The target was a LysM domain-containing protein from Claviceps.

Target sequence: MRFTALAVTAFAALAAAKRGCRHDHKHPGWGWYWVVQGDNLNAIAKDLGDDAKAIQDRNNIPDVYRMGYGFTIYVKCP

Starting minibinder sequence: SLLEEGKRMLEEAKEIIFDFLKNGLKGESLETKLTILDFWKQNLKMEIDIFLDYAKEENPDISDEEIEEVRKALYKLAENIIKEAKKWVKENQ

Predicted starting complex, target first:
Amino acid sequence: MRFTALAVTAFAALAAAKRGCRHDHKHPGWGWYWVVQGDNLNAIAKDLGDDAKAIQDRNNIPDVYRMGYGFTIYVKCP
Amino acid sequence: SLLEEGKRMLEEAKEIIFDFLKNGLKGESLETKLTILDFWKQNLKMEIDIFLDYAKEENPDISDEEIEEVRKALYKLAENIIKEAKKWVKENQ
């Protein structure tokens, strides 16, 4: 089993019906989400109580890569 | 060691990045690939920061000096990974 942050993040993204995120213990209510193939920012935002435009801006996600995957974003993480 | 753990994380990231370049971004323009690689450079640095934060939380005895030395080394490695990817993209357009 790989113990990298990317591997741990990807495994957490397989959480049940509600999307899982890694909690940022330094900033309660916030955390990191590993974007997998098939995700989109609107669905992620809805599941986590965040906002898709806010996620894109906060994480500097290029417009041409909005449908991309394989990276981590900083999100609200209740 | 902390440095060796971080290097393994970045090697796995390198494999993912090159796989995306070859398969997920096949047919995309050079400009698009370079834009995405700049985004990945910053994303790798964020992953390094997360890795080090967890390491310090798990073992508070790790000095701040060692954390910063490892951060600098891993940042440099991440920059080199992206440099290599940019070179590959330019050579394979």

All structures and binding outcomes here came from computed models of the complex, and none was measured.

In the first step of our computational screen, W40I/E47W was predicted to weaken binding greatly relative to the starting design. On the binder's second helix, Trp40 had rested against target Tyr65, and Glu47 had hydrogen-bonded to target Thr72. The variant could not be placed reliably on the target, so its contacts were unknown. Shrinking the aromatic side chain, replacing the hydrogen-bonding one with a bulky ring, or both may have been responsible.

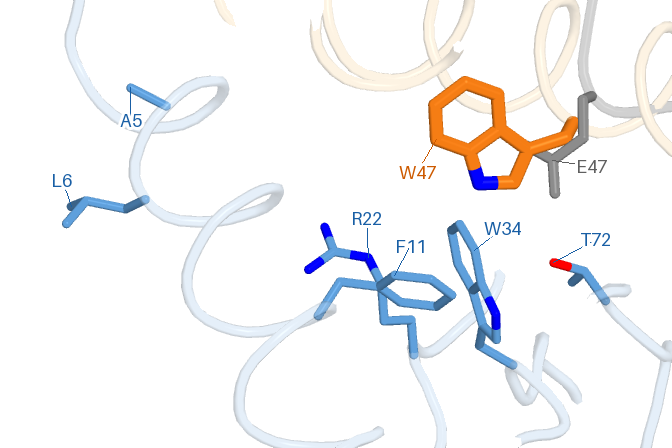
E47W is shown near target Arg22, Trp34 and Thr72, with the old side chain in gray, the new one in orange and target residues in blue. Dashes in these pictures mark polar contacts in a single prediction; the text goes by what most predictions agree on, which may be fewer bonds.

Variant F39Y behaved in the model as a poorer binder than the start, which remained the current lead. Binder Phe39, on the second helix, had nestled among target Asn60, Ile61, Pro62, Tyr65 and Phe71. Tyrosine added only a hydroxyl, yet no dependable binding arrangement emerged, suggesting that this pocket lacked either room or a partner for the polar group.

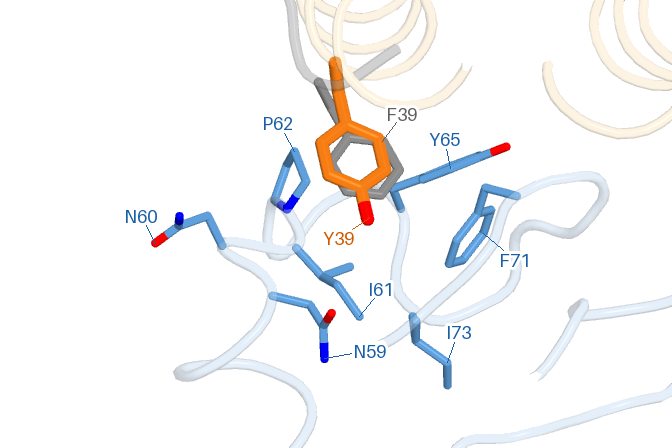
F39Y is shown with target Asn60, Ile61, Pro62, Tyr65 and Phe71.

Per the model, binding after F39W/M46L moved downward from the current lead. Binder Phe39 had occupied its pocket while Met46, two turns along the helix, lay against target Trp32 and Thr72. The variant's placement was again uncertain. Tryptophan may have been too large for the pocket, although its effect could not be separated from that of the branched leucine.

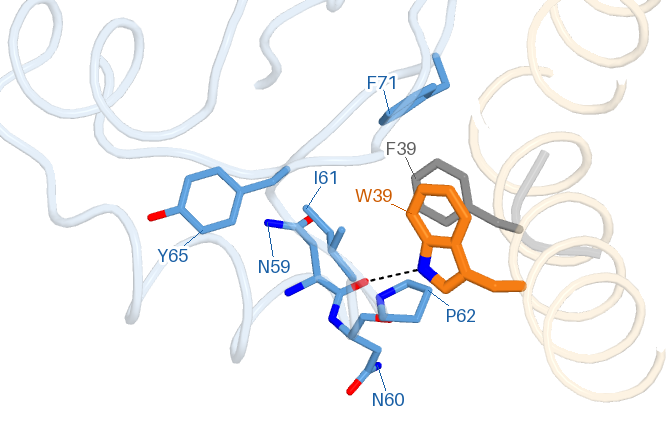
F39W is shown among target Asn60, Ile61, Pro62, Tyr65 and Phe71.

Predicted binding after M46N/I50V was far worse than that of the current lead. Binder Met46 and Ile50, a turn apart, had both covered target Trp32. No trustworthy complex was available for comparison, but making one side chain polar and the other shorter plausibly took away the nonpolar surface that suited this ring.

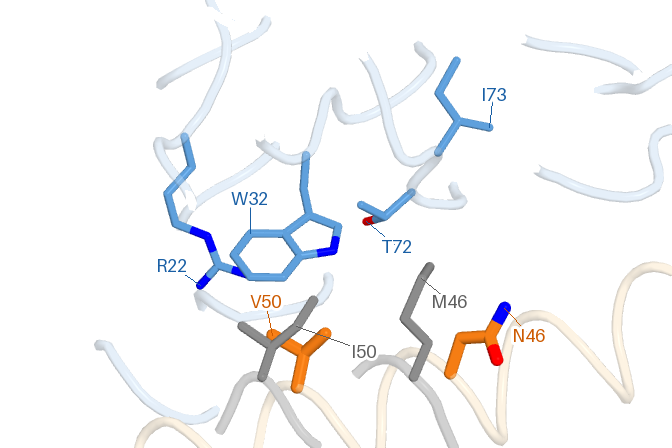
M46N/I50V is shown with target Arg22, Trp32, Thr72 and Ile73.

Predicted affinity for the A13R/W40R variant went up sharply, and it became the current lead. On the binder's first helix, Ala13 had made no consistent contact, whereas Arg13 reached target Trp34. Binder Arg40 kept the packing that tryptophan had made against target Tyr65 and added hydrogen bonds to that residue and to the backbone of target Tyr69 and Gly70. Arginine can do both jobs because its long stem ends in a flat group rich in hydrogen-bond donors.

The binder also shifted, bringing its Ile16 onto target Gly70, its Phe20 onto target Gly68 and its Glu47 into a hydrogen bond with the backbone of target Thr72. Either change could have driven the gain, and both were carried forward.

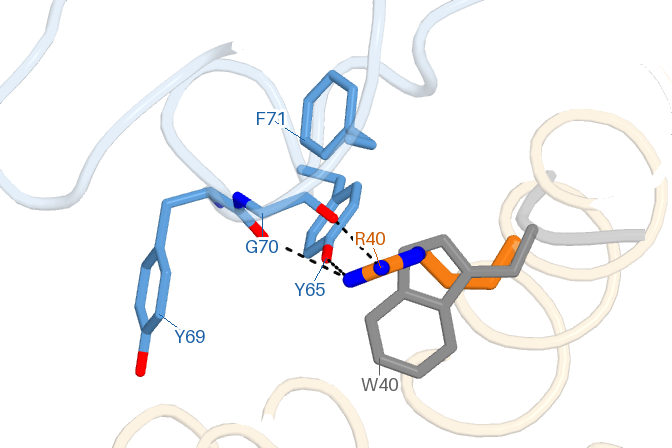
W40R is shown with target Tyr65, Tyr69, Gly70 and Phe71.

E12L/N43H, compared with the current lead, was predicted to reduce affinity greatly. Glu12, on the binder's first helix, had formed a salt bridge with target Arg2, and the uncharged leucine found no lasting partner. On the second helix, His43 kept the hydrogen bond that Asn43 had made to the backbone of target Thr72 and also touched target Asn59. The binder moved, giving up contact with target Val64 and gaining it with Arg66 and Met67. The lost charge pair or the bulkier histidine may have been costly.

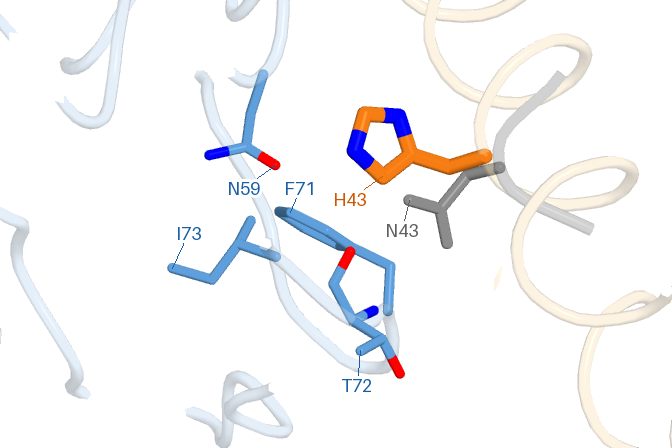
N43H is shown with target Asn59, Phe71, Thr72 and Ile73.

In our screen, F20Y/E47K was predicted to weaken binding. Binder Phe20 had lain against target Tyr65, Gly68 and Tyr69. In a shifted complex, Tyr20 lay against target Met67, Gly68 and Tyr69 and hydrogen-bonded to the backbone of Arg66 and Gly68. Binder Lys47, however, only grazed target Thr72, where glutamate had bonded to both side chain and backbone. Lysine cannot accept hydrogen bonds as glutamate does, and that loss may have outweighed anything tyrosine offered.

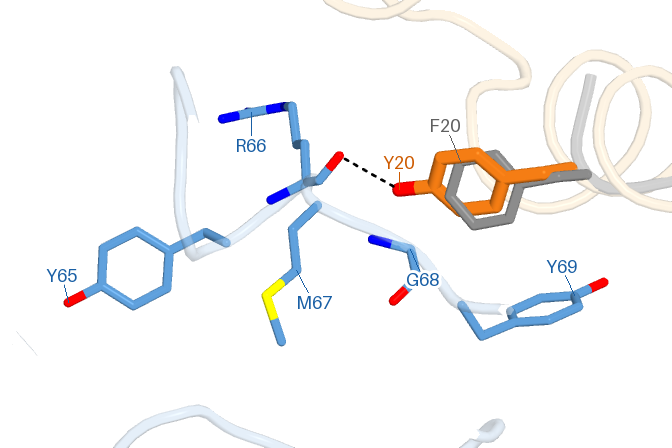
F20Y is shown beside target Tyr65, Arg66, Met67, Gly68 and Tyr69.

Variant N43L/M46L behaved in the model as a severely compromised binder relative to the current lead. Binder Leu43 leaned on target Phe71 but lacked the amide with which Asn43 had bonded to the backbone of target Thr72. Binder position 46 exchanged contact with target Thr72 for contact with Trp32. Both changes thus withdrew from Thr72, and the new hydrophobic contacts apparently did not compensate.

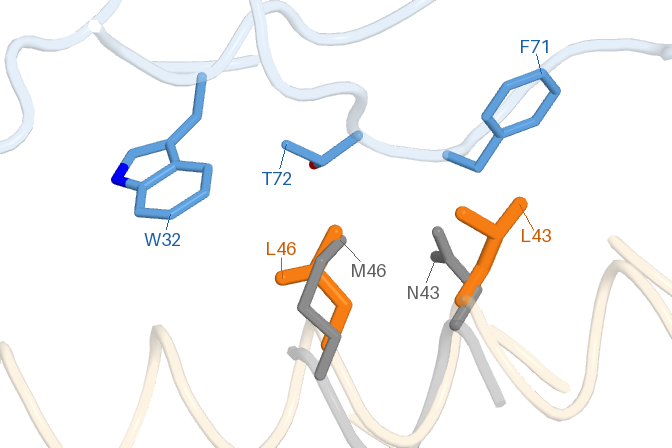
N43L/M46L is shown with target Trp32, Phe71 and Thr72.

Per the model, binding after E12K/R13Y fell below that of the current lead. Reversing the charge at binder position 12 removed the salt bridge to target Arg2. Binder Tyr13 still met target Trp34, as arginine had, and added target Phe11 as the complex rearranged. This step and the one containing E12L both suggested some value in Glu12, but neither tested it alone.

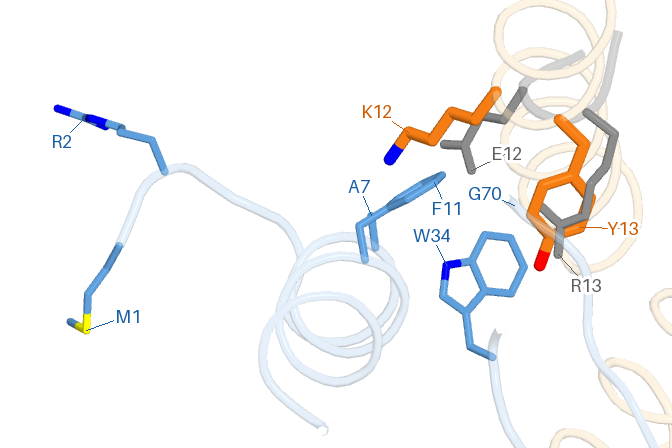
E12K/R13Y is shown near target Arg2, Phe11 and Trp34.

Computed binding after I16V/F39N was far worse than that of the current lead. Binder Ile16 had fitted against target Trp34, Tyr69 and Gly70, while the shorter valine only brushed Tyr69 and Gly70. Binder Asn39 hydrogen-bonded to the backbone of target Asn60 and still touched Pro62, but lost the ring's contacts with target Ile61, Tyr65 and Phe71. The binder shifted, and the new bond was probably a poor exchange for nonpolar packing at both positions.

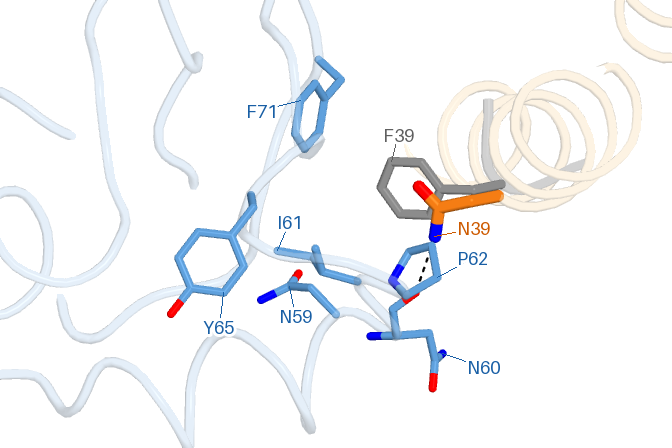
F39N is shown with target Asn60, Ile61, Pro62, Tyr65 and Phe71.

Predicted affinity for the M9Y/F39I variant went down steeply. Position 9, on the binder's first helix, had no stable target contact before or after. Binder Ile39 retained only target Pro62 from the pocket, and the binder moved, drawing its Thr35 off that proline. A short, branched side chain probably could not replace the ring, though an indirect effect of M9Y remained possible.

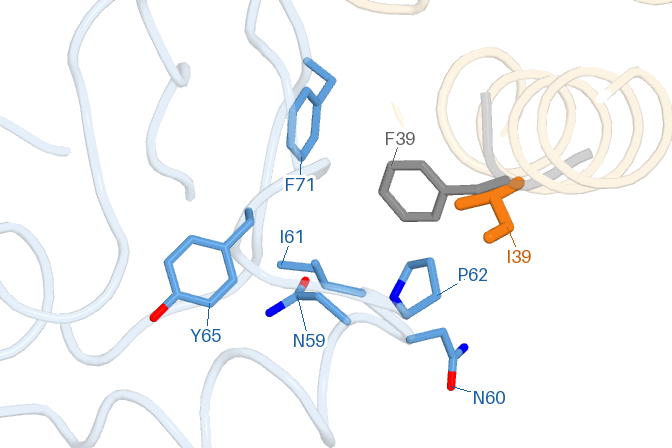
F39I is shown among target Asn60, Ile61, Pro62, Tyr65 and Phe71.

F39M, compared with the current lead, was predicted to reduce affinity. In a repositioned complex, methionine reached target Ile61, Pro62 and Phe71 but missed Asn60 and Tyr65. This single change suggested that hydrophobicity alone was insufficient. Together with the tyrosine, tryptophan, asparagine and isoleucine variants, it pointed to a pocket preferring a flat, nonpolar ring of phenylalanine's size.

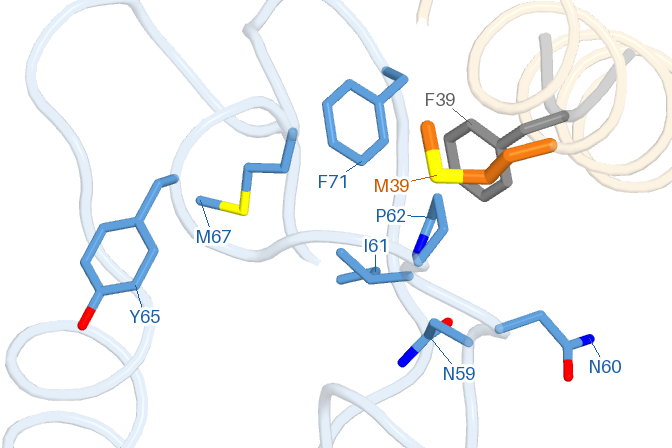
F39M is shown with target Asn60, Ile61, Pro62, Tyr65, Met67 and Phe71.

In our screen, I36V/F51L was predicted to leave binding about unchanged, and the current lead was kept. On the binder's second helix, Ile36 had touched target Val64 and Tyr65, and valine kept only Tyr65. Binder position 51 had no regular target partner in either form. The complex shifted, and binder Tyr54 lost a hydrogen bond to the backbone of target His23. These contacts seemed dispensable, or were offset as binder Phe20 reached target Met67.

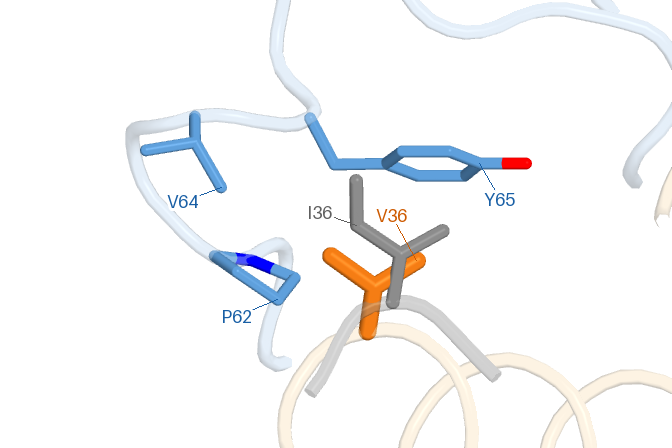
I36V is shown with target Pro62, Val64 and Tyr65.

Variant V89A behaved in the model as an improved binder and became the current lead. Position 89 lay on the binder's third helix, where neither valine nor alanine engaged the target. Elsewhere, binder Ile36 lost its packing against target Val64, and binder Phe39 and Arg40 lost theirs against target Tyr65. The contacts did not explain the improvement.

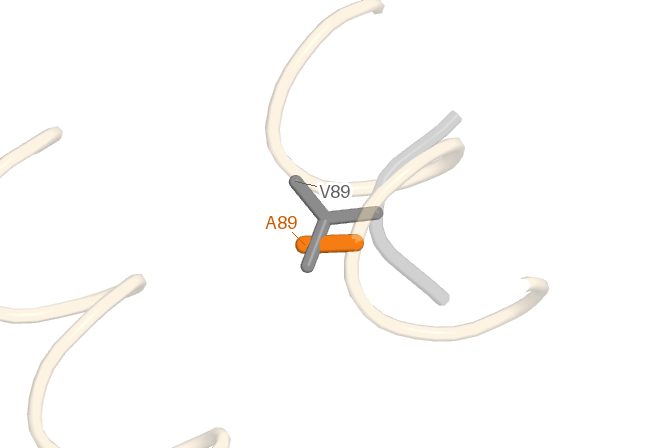
V89A is shown with no target residue close enough to be drawn.

Per the model, binding after R13M moved sharply downward from the current lead. Methionine lay against target Trp34 just as arginine had, and the only loss elsewhere was the packing of binder Glu47 against target Thr72. So small a difference in contacts hardly accounted for the drop. Arginine's positive charge may have mattered, perhaps through attraction to the face of the tryptophan ring, which would also fit the poorer showing of the variants with alanine or tyrosine here.

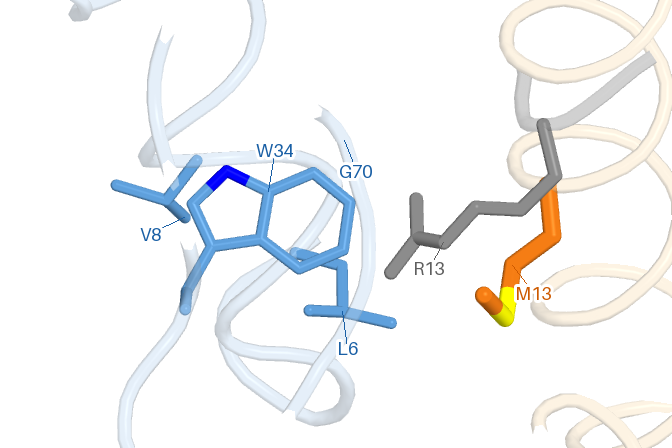
R13M is shown near target Leu6, Val8, Trp34 and Gly70.

Modelled binding after F20M was worse than that of the current lead. Binder Phe20 had covered Met67, Gly68 and Tyr69 in a target loop, whereas methionine only skimmed Met67 and Gly68. A broad, rigid ring probably suited the exposed backbone around the glycine better than a thin, flexible chain did.

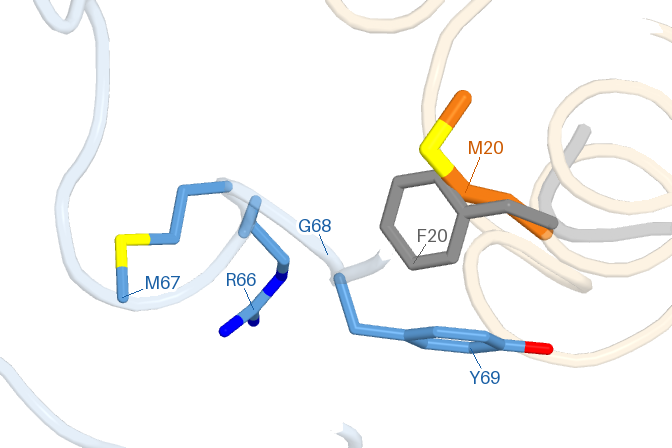
F20M is shown beside target Arg66, Met67, Gly68 and Tyr69.

Predicted affinity for the E28D/I36M variant went up, making it the current lead. In a binder loop, the shorter Asp28 kept the salt bridge that Glu28 had made with target Arg66, though not the packing. Binder Ile36 had scarcely reached target Pro62 and Arg66, while the longer Met36 settled against both and against Met67. Binder Phe20 gained target Arg66, and binder Arg40 gained a hydrogen bond to the backbone of target Met67, as binder Ile16, Asp19 and Phe20 let go of target Tyr69. Methionine's reach offered a plausible explanation, but neither change was tested separately.

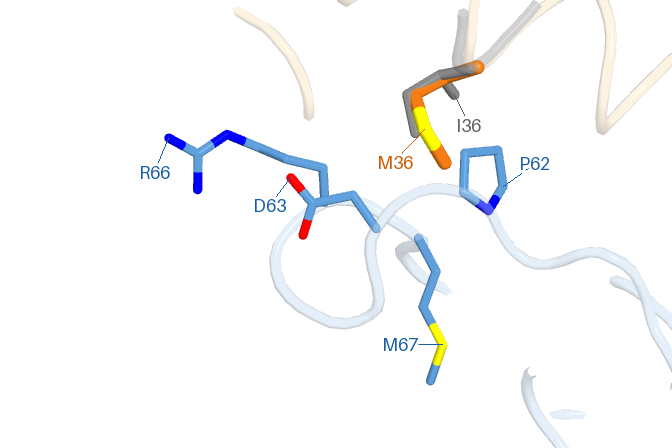
I36M is shown with target Pro62, Asp63, Arg66 and Met67.

The best design overall carried A13R/E28D/I36M/W40R/V89A. It was predicted to bind far better than the start, and its interface was modelled with confidence.

Final sequence: SLLEEGKRMLEERKEIIFDFLKNGLKGDSLETKLTMLDFRKQNLKMEIDIFLDYAKEENPDISDEEIEEVRKALYKLAENIIKEAKKWAKENQ

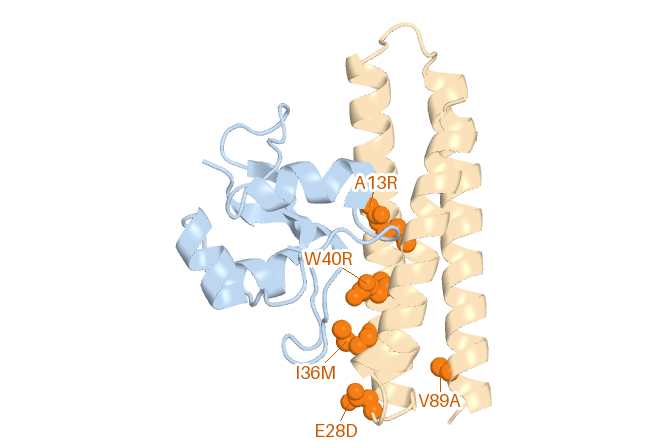
The whole final complex is shown with the target in pale blue, the binder in pale orange and the side chains that differ from the start as orange spheres.

For this target, the predictions favored a second binder helix that combined close packing with hydrogen bonds to the target's backbone. Binder position 39 called for phenylalanine against target Asn60, Ile61, Pro62 and Phe71, and arginine at 40 supplied donors to the backbone of target Met67, Tyr69 and Gly70. Binder Asn43 and Glu47 provided polar partners for target Thr72, while nonpolar Met46 and Ile50 covered target Thr72 and Trp32, respectively.

On the binder's first helix, the predictions favored arginine at 13 against target Trp34, with isoleucine at 16 alongside, and phenylalanine at 20 over the target loop from Arg66 to Gly68. That loop was also served by an acidic side chain at binder position 28 and a long, flexible, nonpolar one at 36. Alanine was preferred at 89 for reasons that remained unclear.

The clearest things to avoid, each tested alone, were tyrosine or methionine at binder position 39 and methionine at 13 or 20. With less certainty, because the changes came in pairs, the predictions also argued against shortening binder Ile16 or Ile50, replacing binder Glu12 or Met46, and giving up the hydrogen bonds to target Thr72.